# Side-chain edits in a minibinder against ribosome-binding factor A

The target is ribosome-binding factor A from candidate division TM6 bacterium RIFCSPHIGHO2_12_FULL_32_22.

Target sequence: MSFSRLSDIKRNQKESLIFRVISDLYLQASLEDKNLIGLIPTRASLSSDKSKCFIMFYDPDGLEAFKKKLEILKLYKPSIRAALAKKIKSRYVPDLAFKFDEQFEKEQKIHEILDKVKKEDKF

Starting binder sequence: QISLREFTLLFQALLRRFYAEVEAAAESGGAAAEEEEERLREQLRRLFRQFMRRFRRLQREQAQ

Modelled complex:
Amino acid sequence: MSFSRLSDIKRNQKESLIFRVISDLYLQASLEDKNLIGLIPTRASLSSDKSKCFIMFYDPDGLEAFKKKLEILKLYKPSIRAALAKKIKSRYVPDLAFKFDEQFEKEQKIHEILDKVKKEDKF
Amino acid sequence: QISLREFTLLFQALLRRFYAEVEAAAESGGAAAEEEEERLREQLRRLFRQFMRRFRRLQREQAQ
């Protein structure tokens, strides 16, 4: 196993942990604050130096709806980062950036088209 | 077996229904409406906690 492959495994493990913790925190907040509902965390991606983590969200209501909810998410960002710091037990806690997952949205639209074609074929 | 993403989609749909019902019940008001709201919210908390406990357990087992 090369050093590059070991580094990729460790990066993927940290991204997975951050994603699970952030998904947990977001869903808890949405249960207590109706202004945060409707987002789907899809993945977490660390920058190359691991100083920043991009948390990707899908919004079924589209990008403009996400932008409005993003303003509310920004108010929660310090609390989310503090809670993340407690859970990951690392001396380096990445800065968080919340982004719309355009690729996931495209994939959802493709799945809808394929499902419609399958139903038509059965008739 | 449901993924975290799939569960999140379902849970957000349940939250939308919950808040719609809360808003509708607020028009009639009263302590009974507030008690029912808290009961439903607690049910959603329990569902969320049960799923996350199971999901974290499965992730640990796969990592071993």

All structures and outcomes here are computed predictions, not experimental measurements.

## 1. Candidate R5I

The edit is R5I, and its predicted effect is a tighter hold on the target. In the binder's first helix, R5 lies against target T42 and F104 and hydrogen-bonds to the T42 backbone. Isoleucine gives up the bond but keeps both neighbours, suggesting that a compact nonpolar side chain suits this patch. The candidate becomes the current lead.

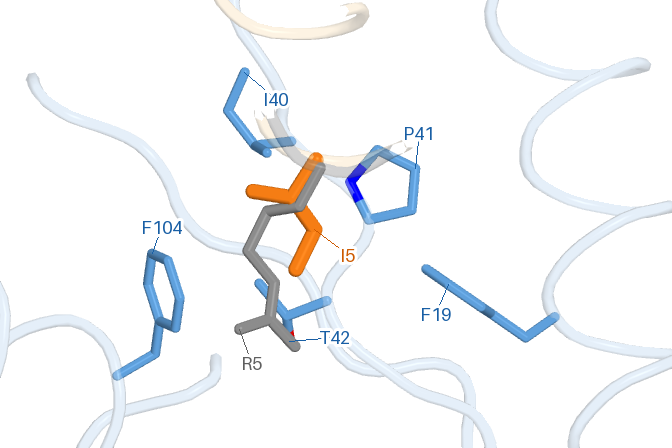
R5I near target T42 and F104, with the old side chain gray, the new one orange and target residues blue. Throughout, dashed lines are the polar contacts of just the one model drawn; the description keeps to bonds found in a majority of the models.

## 2. Candidate Y19W

Placed in the current lead, Y19W seems strongly unfavorable to predicted binding. Y19, on the binder's first helix, hydrogen-bonds to the backbone of target S30 and L31 and touches K34 and I37. Tryptophan retains only the K34 contact, and distant binder L4 leaves target F19 and S23. The larger ring may fit poorly in this setting, and it is not kept.

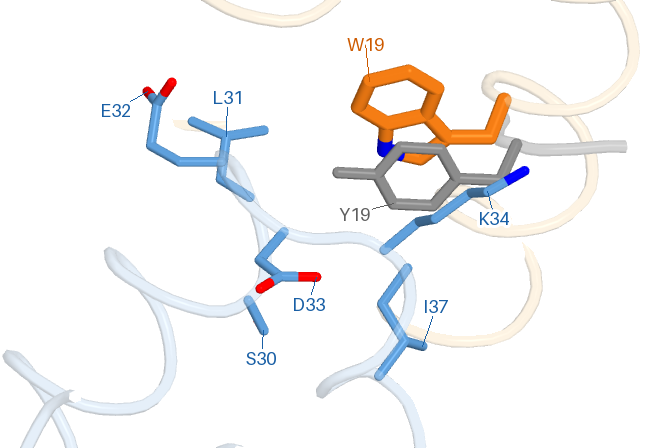
Y19W beside target S30, L31, K34 and I37.

## 3. Candidate L15V/Y19W/F48I

Consider L15V/Y19W/F48I, which is predicted to worsen binding greatly. In the first helix, V15 loses target S30, while W19 bonds to the target L31 backbone. In the second, I48 trades target D24, L27 and Q28 for L31. The whole binder shifts, so no single edit can be blamed. The current lead stands.

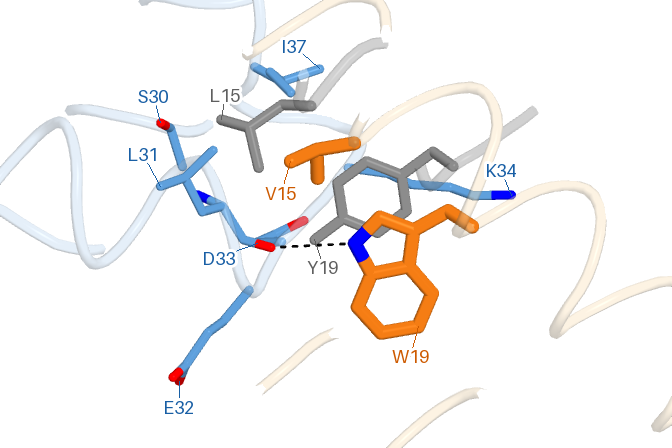
Y19W and L15V near target S30, L31, K34 and I37.

## 4. Candidate S3T/R56D

The edits are S3T/R56D, and the modelled hold is tighter. Binder position 3, in a loop, has no steady target contact with either residue. On the second helix, reversing the charge at 56 replaces a salt bridge to target D24 with one to target R20, which binder M52 now also touches. The new pairing plausibly explains the gain, although it is not tested alone. Both edits are carried forward.

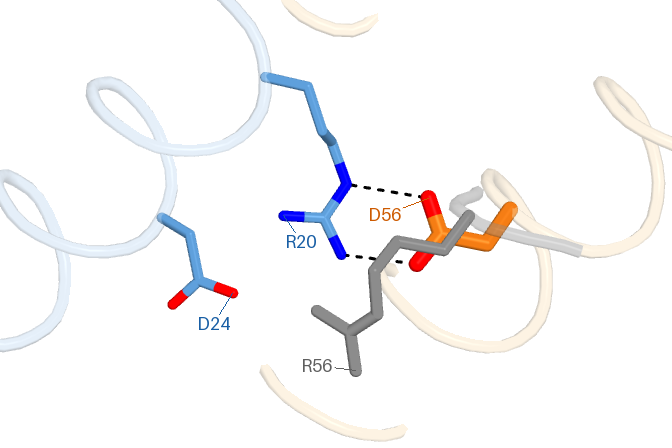
R56D with target R20 and D24.

## 5. Candidate L44T

In the current lead, L44T appears highly unfavorable to computed binding. This second-helix position touches target L31 before and after, but threonine is smaller and more polar and probably covers the leucine less well. Binder Q12 also loses target I37, and binder F55 loses target R20. Leucine stays.

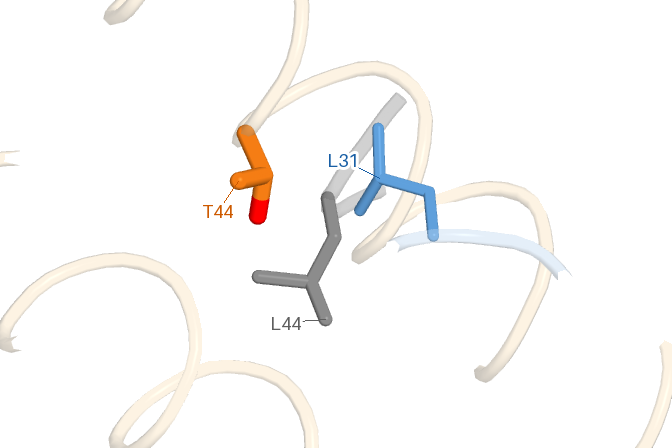
L44T against target L31.

## 6. Candidate L15A/L44K

Consider L15A/L44K, which is expected to weaken binding sharply. Binder L15 rests against target S30, L31 and I37, whereas alanine only grazes I37. K44 still reaches target L31 but brings a charge beside it. Both edits plausibly erode the same nonpolar cluster, and neither is kept.

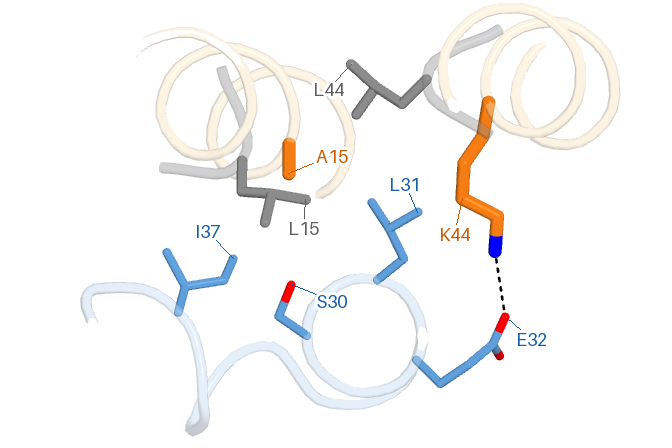
L15A/L44K around target S30, L31 and I37.

## 7. Candidate F11M/F55Y

With F11M/F55Y, the predicted hold is about as tight as before. First-helix position 11 moves from target L31 to L27, while the second-helix ring at 55 stays against target R20. Both edits preserve much of the original chemistry, which may be why the pair is tolerated. The current lead is unchanged.

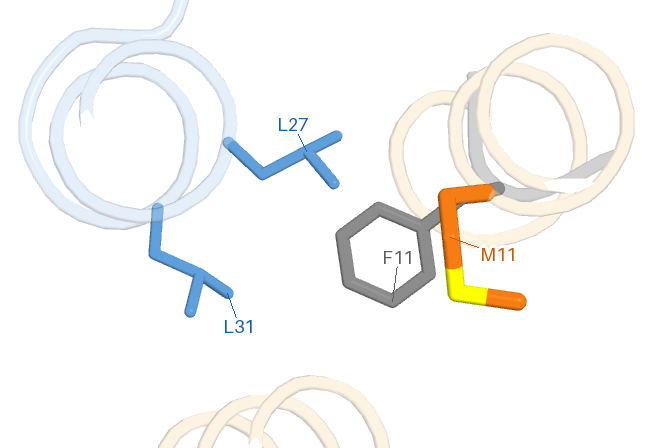
F11M with target L27 and L31.

## 8. Candidate M52F

M52F seems very unfavorable to modelled binding. On the binder's second helix, methionine touches target R20 and D24, but phenylalanine keeps only D24. A flexible chain may follow this charged surface better than a rigid ring. Although binder L4 picks up target R20, the edit is dropped.

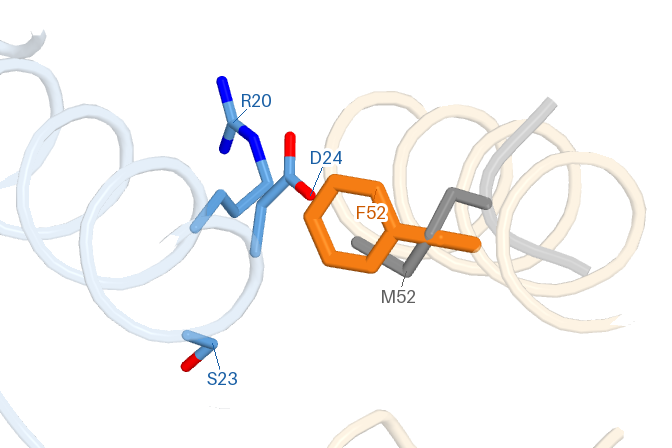
M52F near target R20, S23 and D24.

## 9. Candidate L4V/Y19A/R41V

Consider L4V/Y19A/R41V, which is computed to worsen binding markedly. Binder Y19 and second-helix R41 both hydrogen-bond to the target L31 backbone, and their short replacements make no lasting target contact. The pose shifts, with first-helix position 4 moving from target F19 and S23 to I40 and F104. Lost anchoring is a likely cause, and the current lead stands.

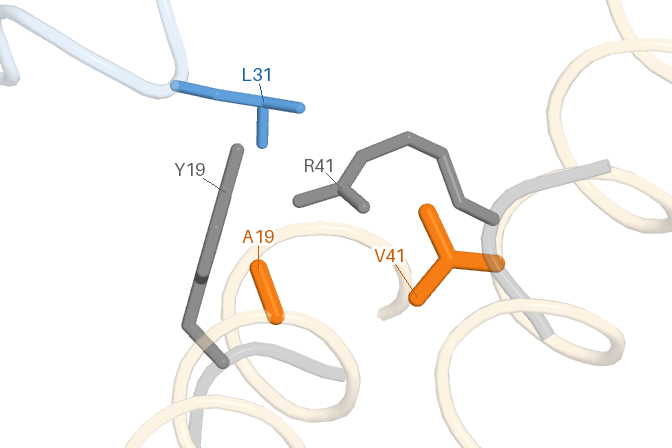
Y19A and R41V near target L31, with the old binder laid onto the new pose.

## 10. Candidate Y19H/L44N

The edits are Y19H/L44N, and the predicted hold is much looser. Histidine preserves most of tyrosine's contacts, losing the bond to the target D33 backbone. N44 scarcely reaches target L31, and binder R41 lets go of it too. Together with L44T, this suggests that position 44 needs a substantial nonpolar side chain, though histidine may share the cost. Neither edit is retained.

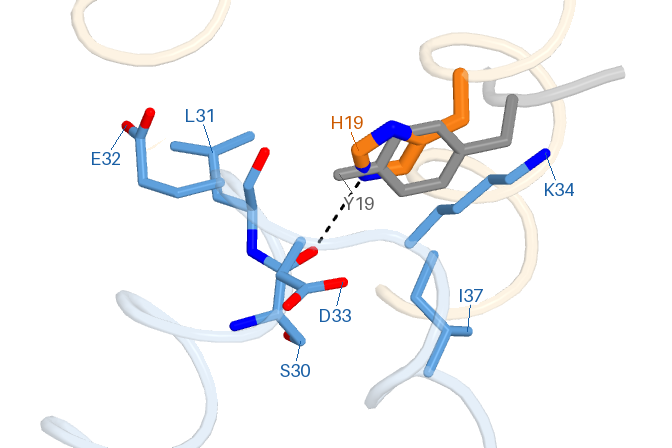
Y19H beside target S30, L31, D33 and K34.

## 11. Candidate Y19W/E34P/F48I

Placed in the current lead, Y19W/E34P/F48I seems strongly favorable to predicted binding. W19 keeps a bond to the target S30 backbone and spreads over L31, E32, D33, K34 and I37. I48 narrows its contacts to target L27, while binder F11 and F18 gain target L27 and L31, respectively. Binder position 34, in the second helix, has no steady target contact before or after.

Y19W fares badly in candidate 2, and again alongside F48I in candidate 3, so context evidently matters. Proline might adjust how the helices sit, but the contacts do not settle the cause. All three edits enter the current lead.

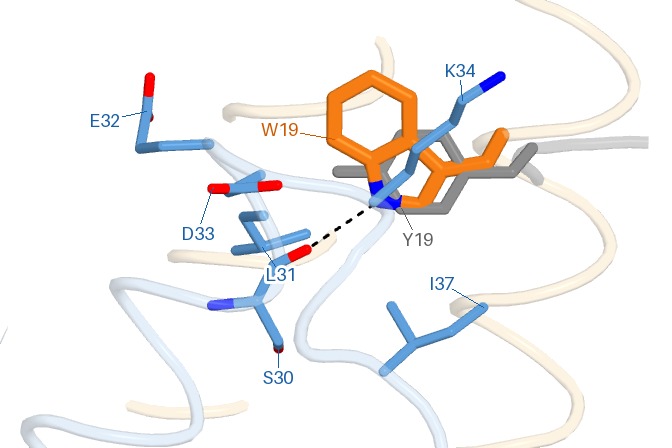
Y19W along target S30 to K34 and I37.

## 12. Candidate W19K/D56W

Consider W19K/D56W, which is expected to impair binding severely. K19 keeps only target K34 and I37, placing one positive charge near another. W56 reaches target L17 and V21 but forfeits the salt bridge to R20. Either loss could contribute, and both edits are discarded.

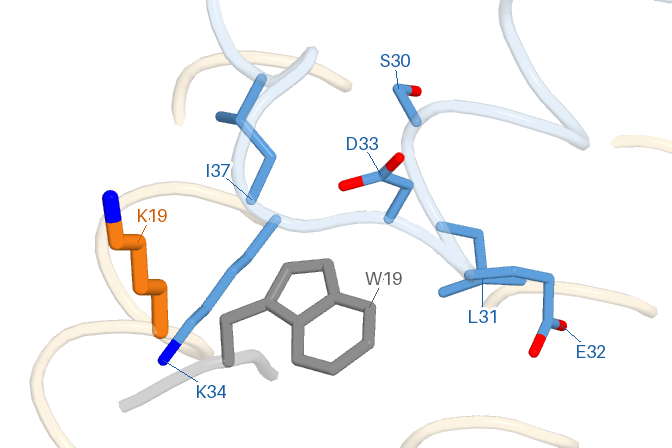
W19K near target S30 to K34 and I37.

## 13. Candidate L4F/R45A

With L4F/R45A, the modelled hold is looser. F4 keeps target F19 and S23 and adds P41. On the second helix, A45 loses the salt bridge to target E32 and only brushes Q28 and L31. The missing charge pair may outweigh the added contact, though the edits are not separated. Neither is kept.

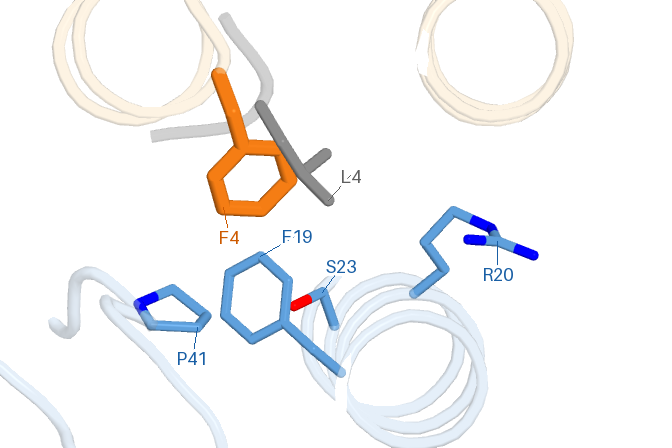
L4F with target F19, S23 and P41.

## 14. Candidate I5M/R16Y/L44Y

I5M/R16Y/L44Y appears unfavorable to computed binding. M5 adds target I40, first-helix Y16 settles against target I37, and Y44 stays on target L31. Binder Q12 loses its hydrogen bond to target Y26, but otherwise the contacts do little to explain the decline. The current lead stands.

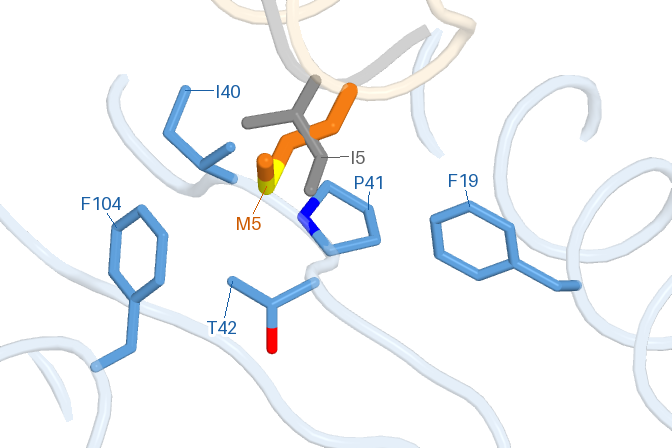
I5M near target I40, T42 and F104.

## 15. Candidate L4G/F55H

Consider L4G/F55H, which is predicted to weaken binding greatly. Glycine removes the side chain that meets target F19 and S23, and may loosen the start of the helix. The more polar H55 still touches target R20, but binder M52 no longer does. The pair is set aside.

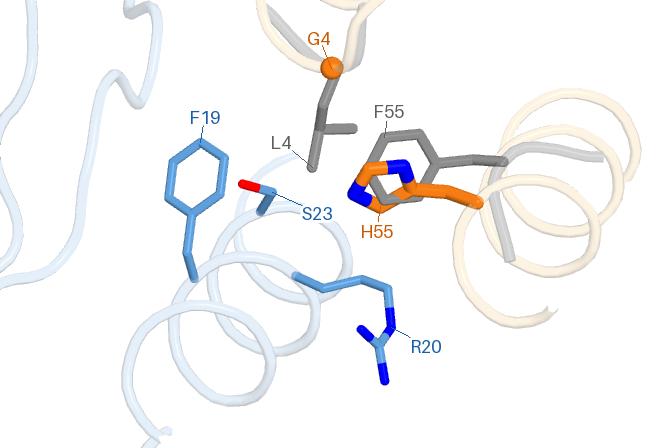
L4G/F55H around target F19, R20 and S23.

## 16. Candidate F7L/R41Y

The edits are F7L/R41Y, and the expected hold is far looser. In the current lead, first-helix F7 touches target L27, while R41 bonds to the target L31 backbone and pairs with E32. Tyrosine cannot supply that charge, but the candidate cannot be placed reliably on the target, so its contacts are unknown. It is not adopted.

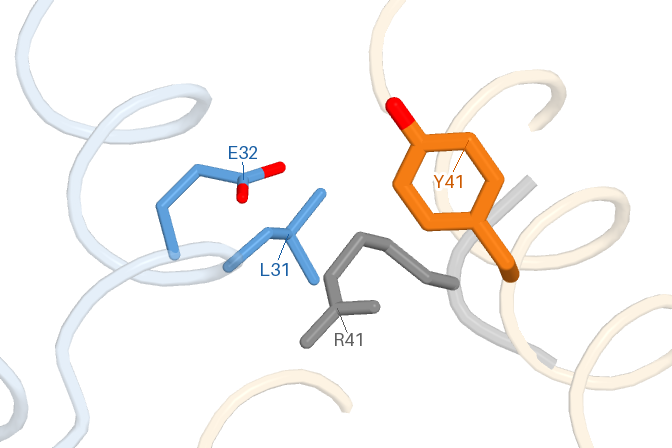
R41Y near target L31 and E32, with the candidate laid onto the earlier design's pose.

## 17. Candidate E23K

In the current lead, E23K seems largely inconsequential for predicted binding. E23, on the binder's first helix, forms a salt bridge with target K34, whereas lysine finds no steady partner. The bridge apparently contributes little, perhaps because water competes for both charges. Glutamate is retained.

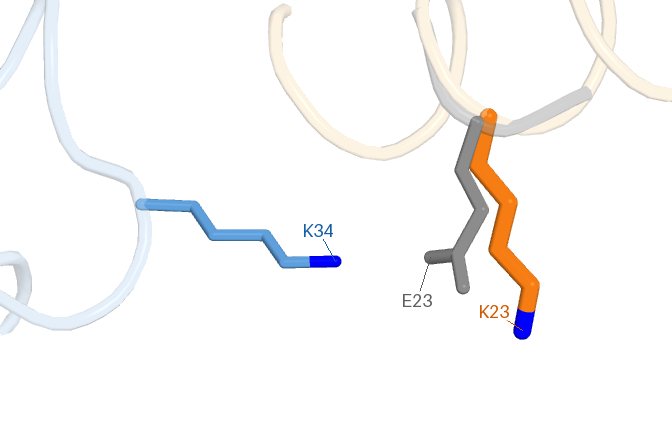
E23K beside target K34.

## 18. Candidate F7T/L15Y

Consider F7T/L15Y, which is modelled to worsen binding substantially. T7 no longer reaches target L27. Y15 keeps leucine's neighbours and adds a bond to the target L27 backbone, yet binder Q12 loses target Y26 and I40. Lost aromatic cover at 7 or crowding at 15 could be responsible. Neither edit is carried forward.

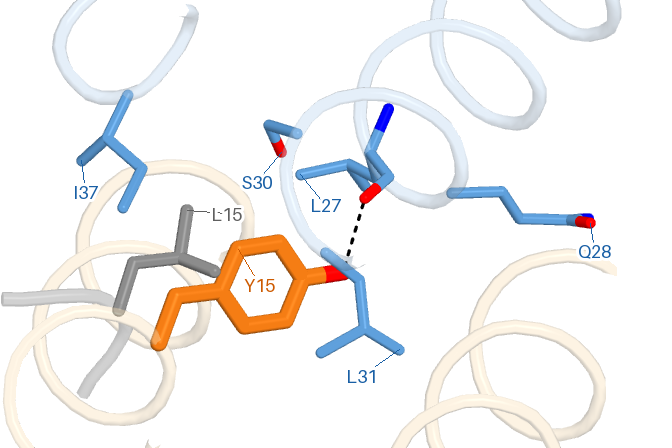
L15Y among target L27, S30, L31 and I37.

## 19. Candidate Q12N/W19Y/I48F

With Q12N/W19Y/I48F, the predicted hold is looser. In the first helix, the shorter N12 keeps backbone bonds to target G38 and L39 but loses Y26 and I40. Binder positions 19 and 48 recover their starting residues and contacts, and binder F18 leaves target L31. The shorter reach at 12 cannot be separated from these reversions. The current lead stands.

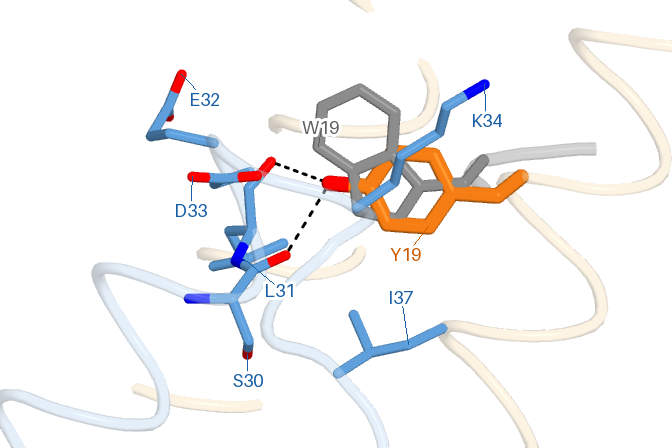
W19Y beside target S30, L31, K34 and I37.

## What the target asks of a binder

The best design is candidate 11, which carries S3T/R5I/Y19W/E34P/F48I/R56D. Its interface is modelled with confidence, and it is predicted to bind far better than the starting design.

Final binder sequence: QITLIEFTLLFQALLRRFWAEVEAAAESGGAAAPEEEERLREQLRRLIRQFMRRFDRLQREQAQ

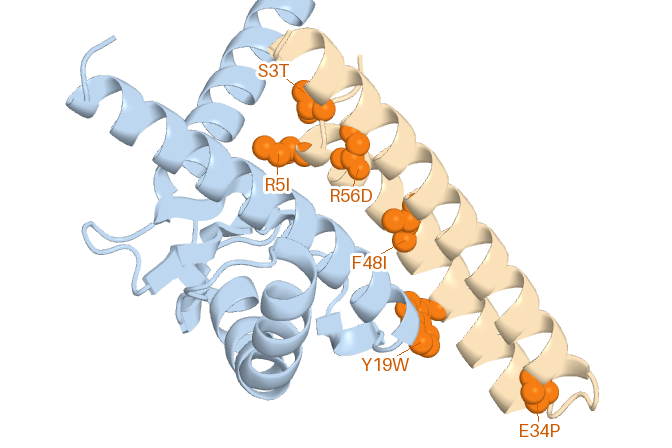
The final complex, with the target pale blue, the binder pale orange and side chains that differ from the start as orange spheres.

The predictions favor nonpolar cover over target L27, L31 and I37, supplied by leucines at binder positions 15 and 44 together with F7, F11, F18 and I48. They prefer isoleucine to arginine at binder position 5, facing target T42 and F104, and flexible methionine to phenylalanine at 52. Binder L4 covers target F19 and S23. Position 19 appears to need a large aromatic residue, with tryptophan favored only in the design that also has P34 and I48.

Around these nonpolar contacts, the favored design keeps specific polar partners: binder Q12 with target Y26 and the G38 and L39 backbone, binder R41 and R45 with target E32, and binder D56 with target R20. Support for these comes from combined edits and is less certain. The salt bridge from binder E23 seems dispensable, and F11M/F55Y is tolerated.

The predictions argue against a small polar residue at binder position 44 and, less directly, against shrinking 4, 7, 15 or 19 or removing the arginines at 41 and 45. An added contact is no assurance of stronger predicted binding when existing ones are lost.